# A nanobody against a CHRD domain-containing protein

The surface this nanobody covers is made largely of two exposed stretches of the target, rich in valine, glycine and threonine, with a histidine and some charged residues nearby. The target is a CHRD domain-containing protein from Spirosomataceae, possibly just one domain of it.

Target sequence: MKNLLTLAVLLVGLTFASCKKDEVASSDVAFMAMLSGSEEVPAVTTTATGMFDGVYNKDTKILTYTITYSGITPTAWHIHKAAKGATGGVIFPLGTTFSSPFKSATVALTAEQETDLMAGNYYVNIHSAKSASGEIRGQLLKQ

Starting nanobody: QVQLQESGGGLVQAGGSLRLSCAASGNIDSINFIGWYRQAPGKEREFVAAIYKDGGTEYADSVKGRFTISRDNAKNTVYLQMNSLKPEDTAVYYCASDSSPYWGQGTQVTVSS

The two are predicted to dock like this:
Amino acid sequence: MKNLLTLAVLLVGLTFASCKKDEVASSDVAFMAMLSGSEEVPAVTTTATGMFDGVYNKDTKILTYTITYSGITPTAWHIHKAAKGATGGVIFPLGTTFSSPFKSATVALTAEQETDLMAGNYYVNIHSAKSASGEIRGQLLKQ
Amino acid sequence: QVQLQESGGGLVQAGGSLRLSCAASGNIDSINFIGWYRQAPGKEREFVAAIYKDGGTEYADSVKGRFTISRDNAKNTVYLQMNSLKPEDTAVYYCASDSSPYWGQGTQVTVSS
């Protein structure tokens, strides 16, 4: 219906405040990791860059994400647990198909994993032949 | 829409072997990966192994060389072959996928010393 576009556009912004209770995604939390070689441990000299854009739904416990990258040929990529400046084990593999953009989702997080995600204790790492332990890295941070 | 069922756990002596099964049913074509995870008492659930639609596999460092994940398409089943088992491998093992992302009851593996 062509003329209802005005209603949808105008109501999304404000009238949905009163009757949008079913449309509000109250459980969604945005996360982002900006990936660079300077964030690696130890730091890696590279012009490669990447971005991990995630939406975590607290009701479903699923992190849905898009990965983009440039200037790197990935051989592996993962979400790991460690504070910035430290290294840690794999929490979620991100797959063996390397494309940019790449869209996927995790399995459901446990309560402990949700706590770590919310606290910024996870990082995204992309490995390459140039740097087998990781070429670009970034903490996965709540937005 | 996809259901996964773990089986094959049990008691085994250290150095022994065990094979876990993750049987899939429903819309199998929607599955991009099936992964194994485990949780020992008092520890966080951790990644063990995954197999992807393209046949790629991934393993946690602690199990590389000892565990093998594989798929039997005729039976719609993913297997985790666990060799050279250690007491540290004692845990409840779960399978999950992108199309069945929630945890079942799991299957208990107990490795006696």
């Amino acid at each position: 219906m062509k003329n209802l576009l005005t209603l949808a556009v105008l109501l999304v912004g404000l009238t949905f405040a009163s009757c949008k209770k079913d449309e509000v995604a109250s459980s969604d939390v945005a996360f982002m990791a900006m990936l660079s070689g300077s964030e690696e441990v130890p730091a890696v000299t590279t012009t490669a860059t990447g971005m991990f854009d995630g939406v975590y739904n607290k009701d479903t416990k699923i992190l849905t994400y898009t990965i983009t990258y440039s200037g790197i040929t990935p051989t592996a990529w993962h979400i790991h647990k460690a504070a910035k400046g430290a290294t840690g084990g794999v929490i979620f593999p991100l797959g063996t198909t390397f494309s940019s953009p790449f869209k996927s989702a995790t399995v459901a997080l446990t309560a402990e994993q949700e706590t770590d995600l919310m606290a910024g204790n996870y990082y995204v790492n992309i490995h390459s032949a140039k740097s087998a332990s990781g070429e670009i890295r970034g903490q996965l941070l709540k937005q | 829409q996809v259901q996964l069922q773990e089986s094959g756990g049990g008691l085994v002596q250290a150095g022994g072997s065990l094979r876990l099964s993750c049987a899939a049913s429903g819309n199998i074509d929607s599955i991009n990966f099936i992964g194994w995870y485990r949780q020992a008492p008092g520890k966080e659930r951790e990644f063990v192994a995954a197999i992807y639609k393209d046949g790629g596999t991934e393993y946690a460092d602690s199990v590389k060389g000892r565990f093998t994940i594989s798929r039997d398409n005729a039976k719609n089943t993913v297997y985790l072959q666990m060799n050279s088992l250690k007491p540290e491998d004692t845990a409840v093992y779960y399978c999950a996928s992108d199309s069945s992302p929630y945890w079942g009851q799991g299957t208990q593996v107990t490795v006696s010393s």

Numbering runs sequentially along each chain, without an antibody scheme. All structures and effects here are model predictions, untested by experiment. Every mutation is in the binder, and each mutant is built on and compared with the reference, the best design so far.

## The edge of CDR3

What happens with arginine in place of Tyr102, a CDR3 residue with no lasting target contact?

Result: The mutant is predicted to bind far worse, and the model cannot place it reliably. Contacts do not explain this; the tyrosine may support the loop's shape.

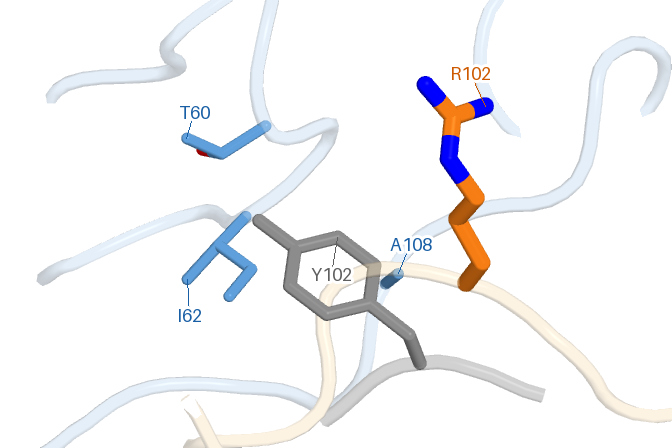
Arg102 near target Thr60, Ile62 and Ala108, with the old side chain gray, the new one orange and target residues blue. Dashes in these pictures mark polar contacts in a single prediction; the text follows the consensus of the predictions, so the two can differ.

## CDR2 and the neighbouring loops

What about tryptophan in place of Ala50, a CDR2 residue that grazes target Pro93?

Result: By the model, this mutant is much less likely to bind, and its position is uncertain. There is probably no room for a large ring here.

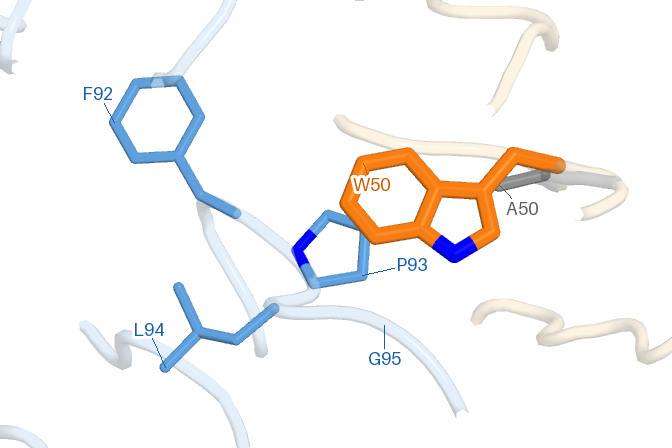
Trp50 overlaid on the reference pose, near target Phe92 to Gly95.

How does the binder fare with glutamine in place of Tyr52 and isoleucine in place of Ser97? Tyr52 rests on target Gly95 and Thr96 and hydrogen-bonds to the Gly95 backbone; Ser97, in CDR3, brushes target Val107.

Result: Predicted binding is far worse, with no dependable pose. Losing the flat ring could matter, as could crowding at 97.

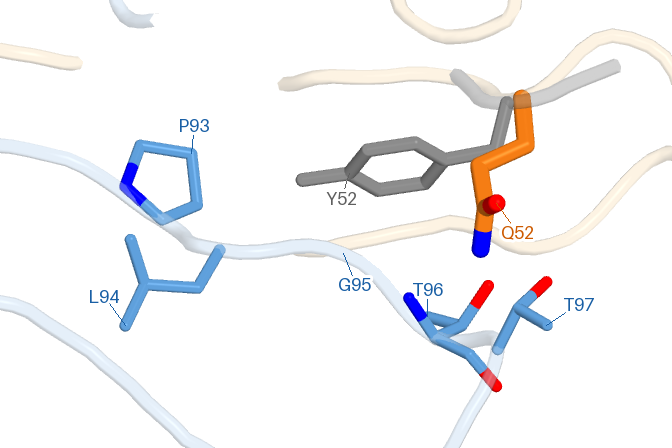
Gln52 overlaid on the reference pose, near target Pro93 to Thr97.

What follows from leucine in place of Ala50, beside target Pro93, and histidine in place of the non-contacting Tyr102?

Result: The pair is predicted to bind much worse and finds no clear placement. Leucine may be too bulky, but the histidine could also be responsible.

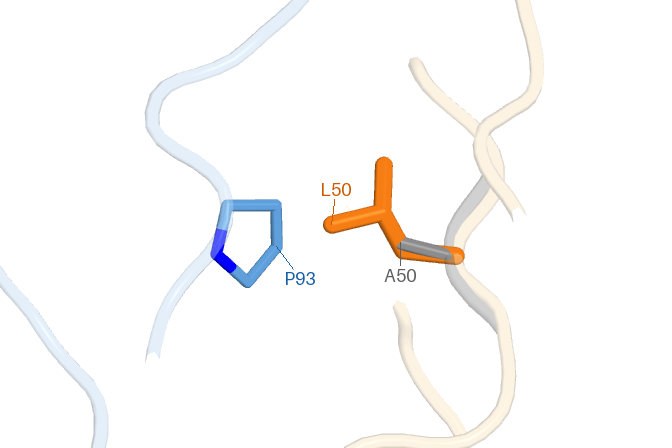
Leu50 overlaid on the reference pose, near target Pro93.

What about tyrosine in place of Phe33, which lies against target Val107 from CDR1, and lysine in place of Ala50, next to target Pro93?

Result: Binding is far less likely, by the model, and the pose is unresolved. Both mutations add size and polarity near a greasy patch, which may suit neither.

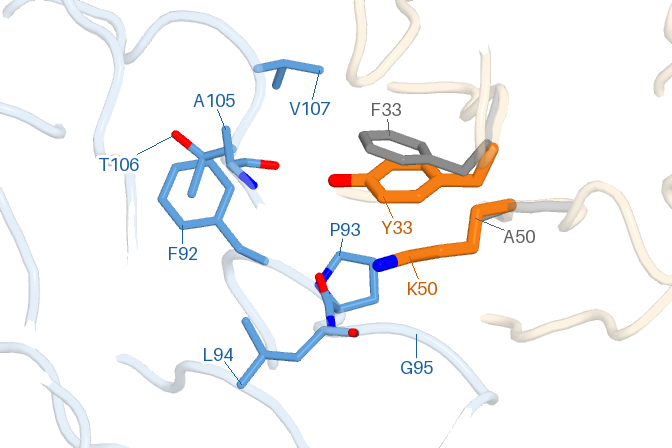
Tyr33 and Lys50 overlaid on the reference pose, near target Phe92 to Gly95 and Ala105 to Val107.

What happens in CDR2 with aspartate in place of Gly56 and glutamine in place of Glu58? Gly56 just reaches target Thr96, while Glu58 hydrogen-bonds to target His78.

Result: This mutant is predicted to bind far worse, without a trustworthy pose. The histidine may prefer a charged partner, or position 56 may need glycine's flexibility.

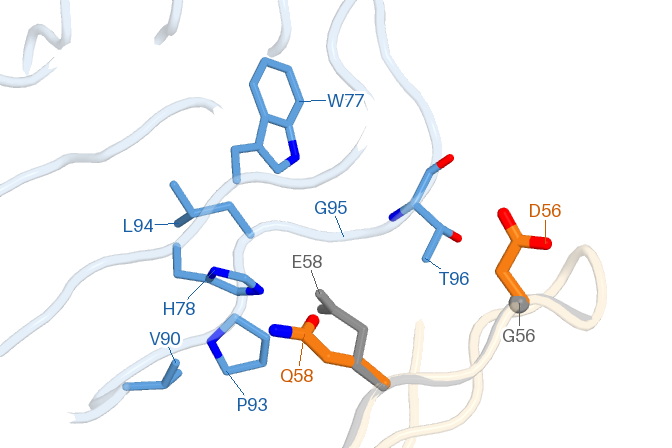
Asp56 and Gln58 overlaid on the reference pose, near target His78 and Pro93 to Thr96.

How about leucine in place of Tyr52, which covers target Gly95 and Thr96, and isoleucine in place of Tyr102, which has no regular partner?

Result: The model rates it much less likely to bind and settles on no arrangement. Two aromatic rings go at once, and either loss might be enough.

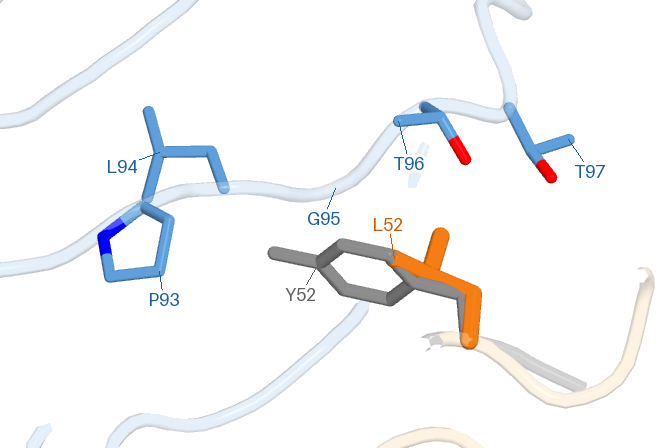
Leu52 overlaid on the reference pose, near target Pro93 to Thr97.

## CDR3 and the contacts around target Gly95

What happens with glutamate in place of Pro101, a CDR3 residue resting on target Ile62?

Result: The mutant is predicted to bind better and becomes the reference. Glu101 lies against target Thr60. Binder Asp98 now meets target Ala105 and binder Glu58 bonds to the target's Gly95 backbone, although binder Asp54 loses its hydrogen bond to target Thr96. Removing proline's rigid ring may let CDR3 settle differently.

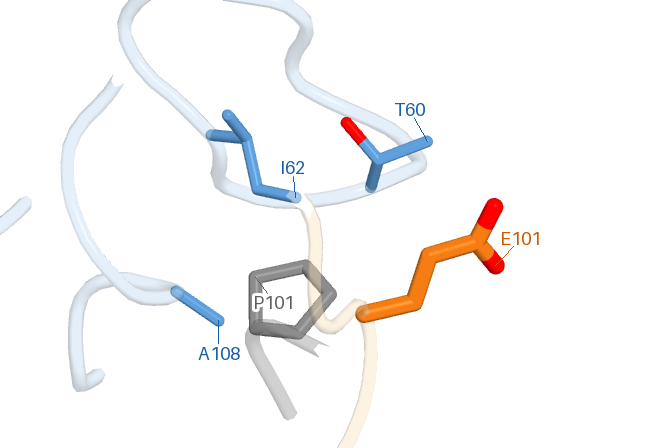
Glu101 near target Thr60, Ile62 and Ala108, with the old binder overlaid on the new pose.

What about threonine in place of Glu58, which now hydrogen-bonds to target His78 and the Gly95 backbone and leans on Thr96?

Result: Predicted binding is much worse, and no reliable pose emerges. Short and neutral, threonine is probably a poor partner for the histidine.

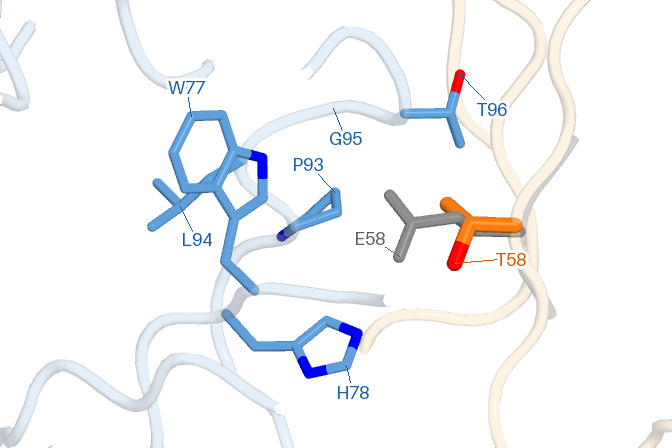
Thr58 near target Trp77, His78 and Pro93 to Thr96.

How does the binder respond to arginine in place of Tyr52, over target Gly95 and Thr96, and serine in place of Asp98, against target Ala105?

Result: It is far less likely to bind, by the model, which cannot position it with confidence. Flexible arginine may replace a ring poorly, though the serine's share is unknown.

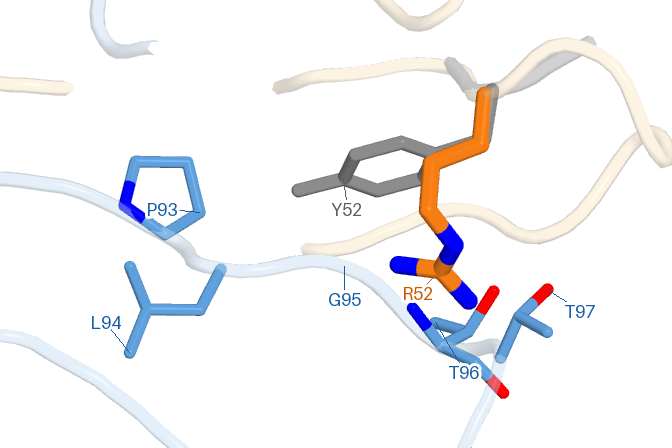
Arg52 overlaid on the reference pose, near target Pro93 to Thr97.

What follows from tyrosine in place of Ser100 and asparagine in place of Glu101? In CDR3, Ser100 skims target Ile62 and Ala108, and Glu101 rests on target Thr60.

Result: The mutant is predicted to bind far worse. Tyr100 finds no lasting partner, and Asn101 only grazes target Thr60 and Ala108. Looser CDR3 packing may outweigh the contacts gained by binder Phe47 with target Val90 and binder Glu58 with target Pro93.

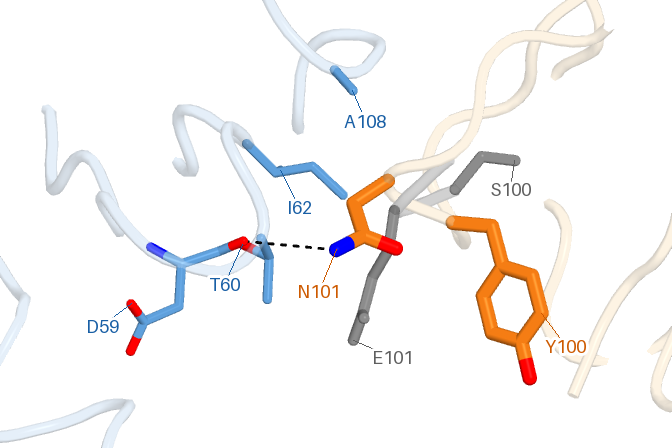
Tyr100 and Asn101 near target Asp59, Thr60, Ile62 and Ala108.

What about leucine in place of Tyr52, on target Gly95 and Thr96, and valine in place of Ser97, which lightly touches target Thr106 and Val107?

Result: Again predicted binding is far worse, with the placement in doubt. This fits a need for a ring at 52, but leucine never appears there as the sole mutation.

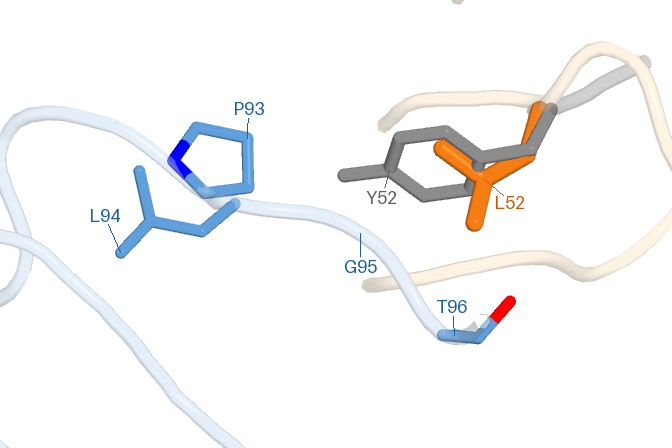
Leu52 overlaid on the reference pose, near target Pro93 to Thr96.

## The Val107 patch and the CDR2 face

What happens with serine in place of Phe33, which contacts target Val107, and proline in place of Ser99, a CDR3 residue without a steady partner?

Result: By the model, binding is much less likely. The nanobody sits differently, with Ser33 making no lasting contact and Pro99 against target Thr75 and Phe98. Lost hydrophobic packing or a stiffened CDR3 could explain the shift.

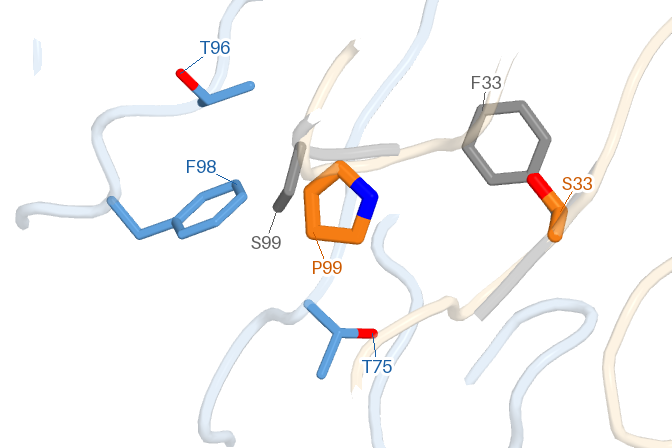
Ser33 and Pro99 with target Thr75, Thr96 and Phe98, the old binder overlaid on the new pose.

How about phenylalanine in place of Tyr52 and aspartate in place of Glu58? Both original residues hydrogen-bond to the target's Gly95 backbone and touch its Thr96; Tyr52 also covers Gly95, and Glu58 bonds to target His78.

Result: This pair is predicted to bind better and is carried forward. Both bonds to Gly95 disappear, but Phe52 spreads across target Pro93 to Thr96 and Asp58 keeps the His78 bond. Binder Phe47 gains contact with target Val90, and binder Asp54 regains its bond to target Thr96. The slightly smaller side chains may allow a closer fit while preserving ring and charge.

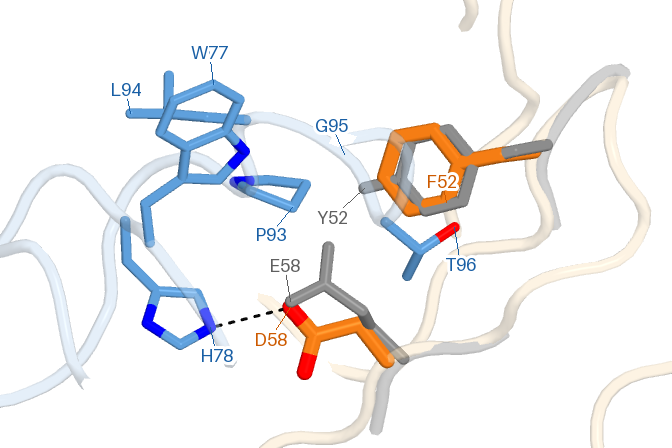
Phe52 and Asp58 near target Trp77, His78 and Pro93 to Thr96.

What follows from valine in place of Phe33, against target Val107, and leucine in place of Glu101, against target Thr60?

Result: The mutant is more likely to bind, by the model, and takes over as the reference. Both positions keep their partners. Binder Ser97 gains a backbone-to-backbone hydrogen bond with target Ala108, binder Asp58 meets target Pro93, and binder Trp103 meets target Thr110, while Asp54's bond to target Thr96 is lost. Compact valine may let the chains approach, and leucine may suit threonine's methyl group; their contributions cannot be separated.

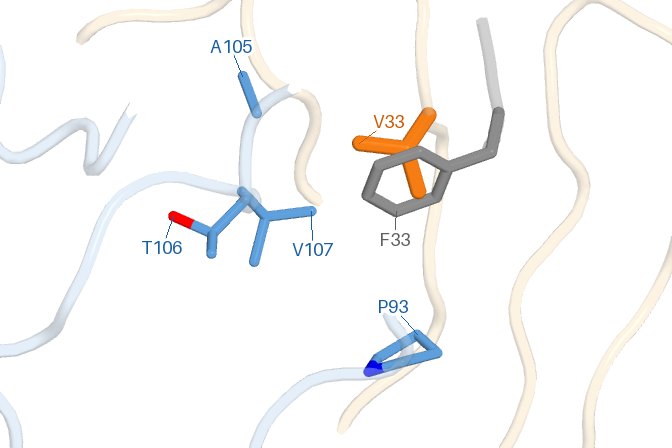
Val33 near target Pro93 and Ala105 to Val107.

What about phenylalanine in place of Val33, on target Val107, and tyrosine in place of Phe52, on target Pro93 to Gly95?

Result: Restoring these starting residues is predicted to make binding far worse. Phe33 still meets target Val107, and Tyr52 again bonds to the target's Gly95 backbone. However, binder Tyr37 and Ser97 lose their hydrogen bonds to the backbone of target Ile91 and Ala108, respectively, and binder Asp58 leaves target Pro93. The added bulk may hold the surfaces apart.

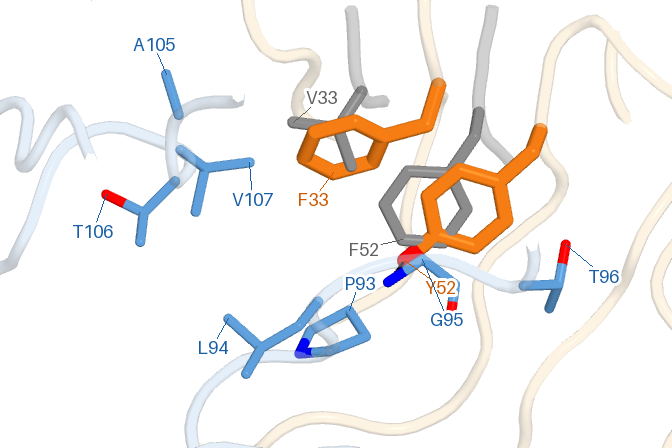
Phe33 and Tyr52 near target Pro93 to Thr96 and Ala105 to Val107.

What happens with asparagine in place of Asp54, the CDR2 residue that hydrogen-bonds to target Thr97?

Result: The mutant is predicted to bind much worse. Asn54 keeps that bond, yet binder Val33 loses target Val107 and binder Ser97 loses its backbone bond to target Ala108. The negative charge may matter, but the local contacts do not show why.

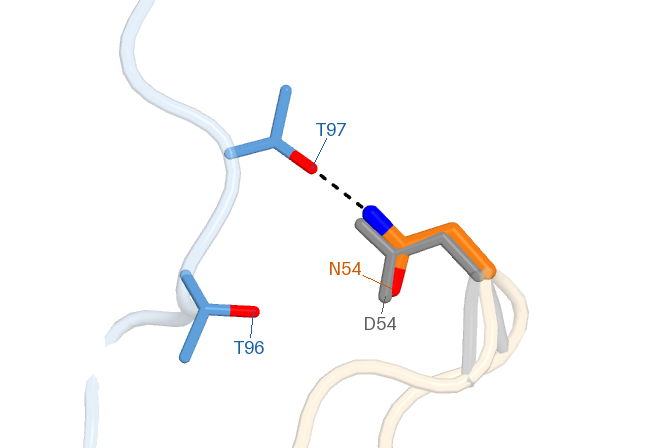
Asn54 near target Thr96 and Thr97.

## The whole interface

The best design carries Val33, Phe52, Asp58 and Leu101. It is predicted to bind far better than the starting nanobody, with a confidently modelled interface.

Final nanobody: QVQLQESGGGLVQAGGSLRLSCAASGNIDSINVIGWYRQAPGKEREFVAAIFKDGGTDYADSVKGRFTISRDNAKNTVYLQMNSLKPEDTAVYYCASDSSLYWGQGTQVTVSS

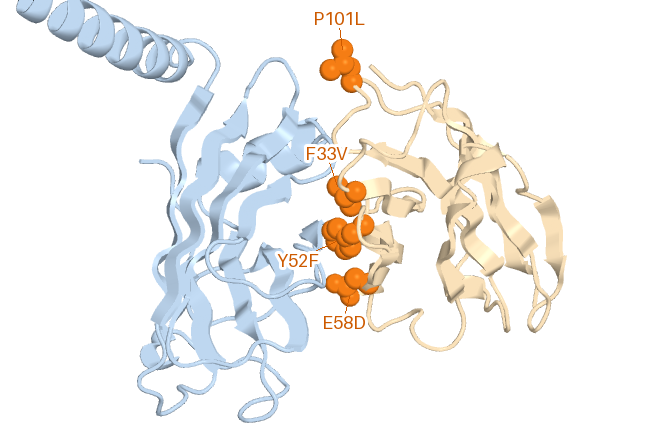
The final complex, with the target pale blue, the binder pale orange and side chains that differ from the start as orange spheres.

The predictions favor close hydrophobic packing on two patches. Target Val107 is surrounded by binder Val33, Tyr37, Ala96 and Trp103, and target Val90 and Pro93 to Gly95 lie under binder Phe47 and Phe52. Hydrogen bonds from binder Tyr37, Ser97 and Trp103 to the target backbone secure this fit. Around it, the model favors acidic side chains at binder 54, 58 and 44, facing target Thr97, His78 and Lys81 respectively, and a side chain at 101, such as leucine, that packs against target Thr60.

The predictions also favor keeping binder Ala50 small and Tyr102 in place. They argue against neutral replacements at 54 or 58 and, less firmly because these come only in paired mutations, against a non-aromatic residue at 52, a polar one at 33 or a branched one at 97.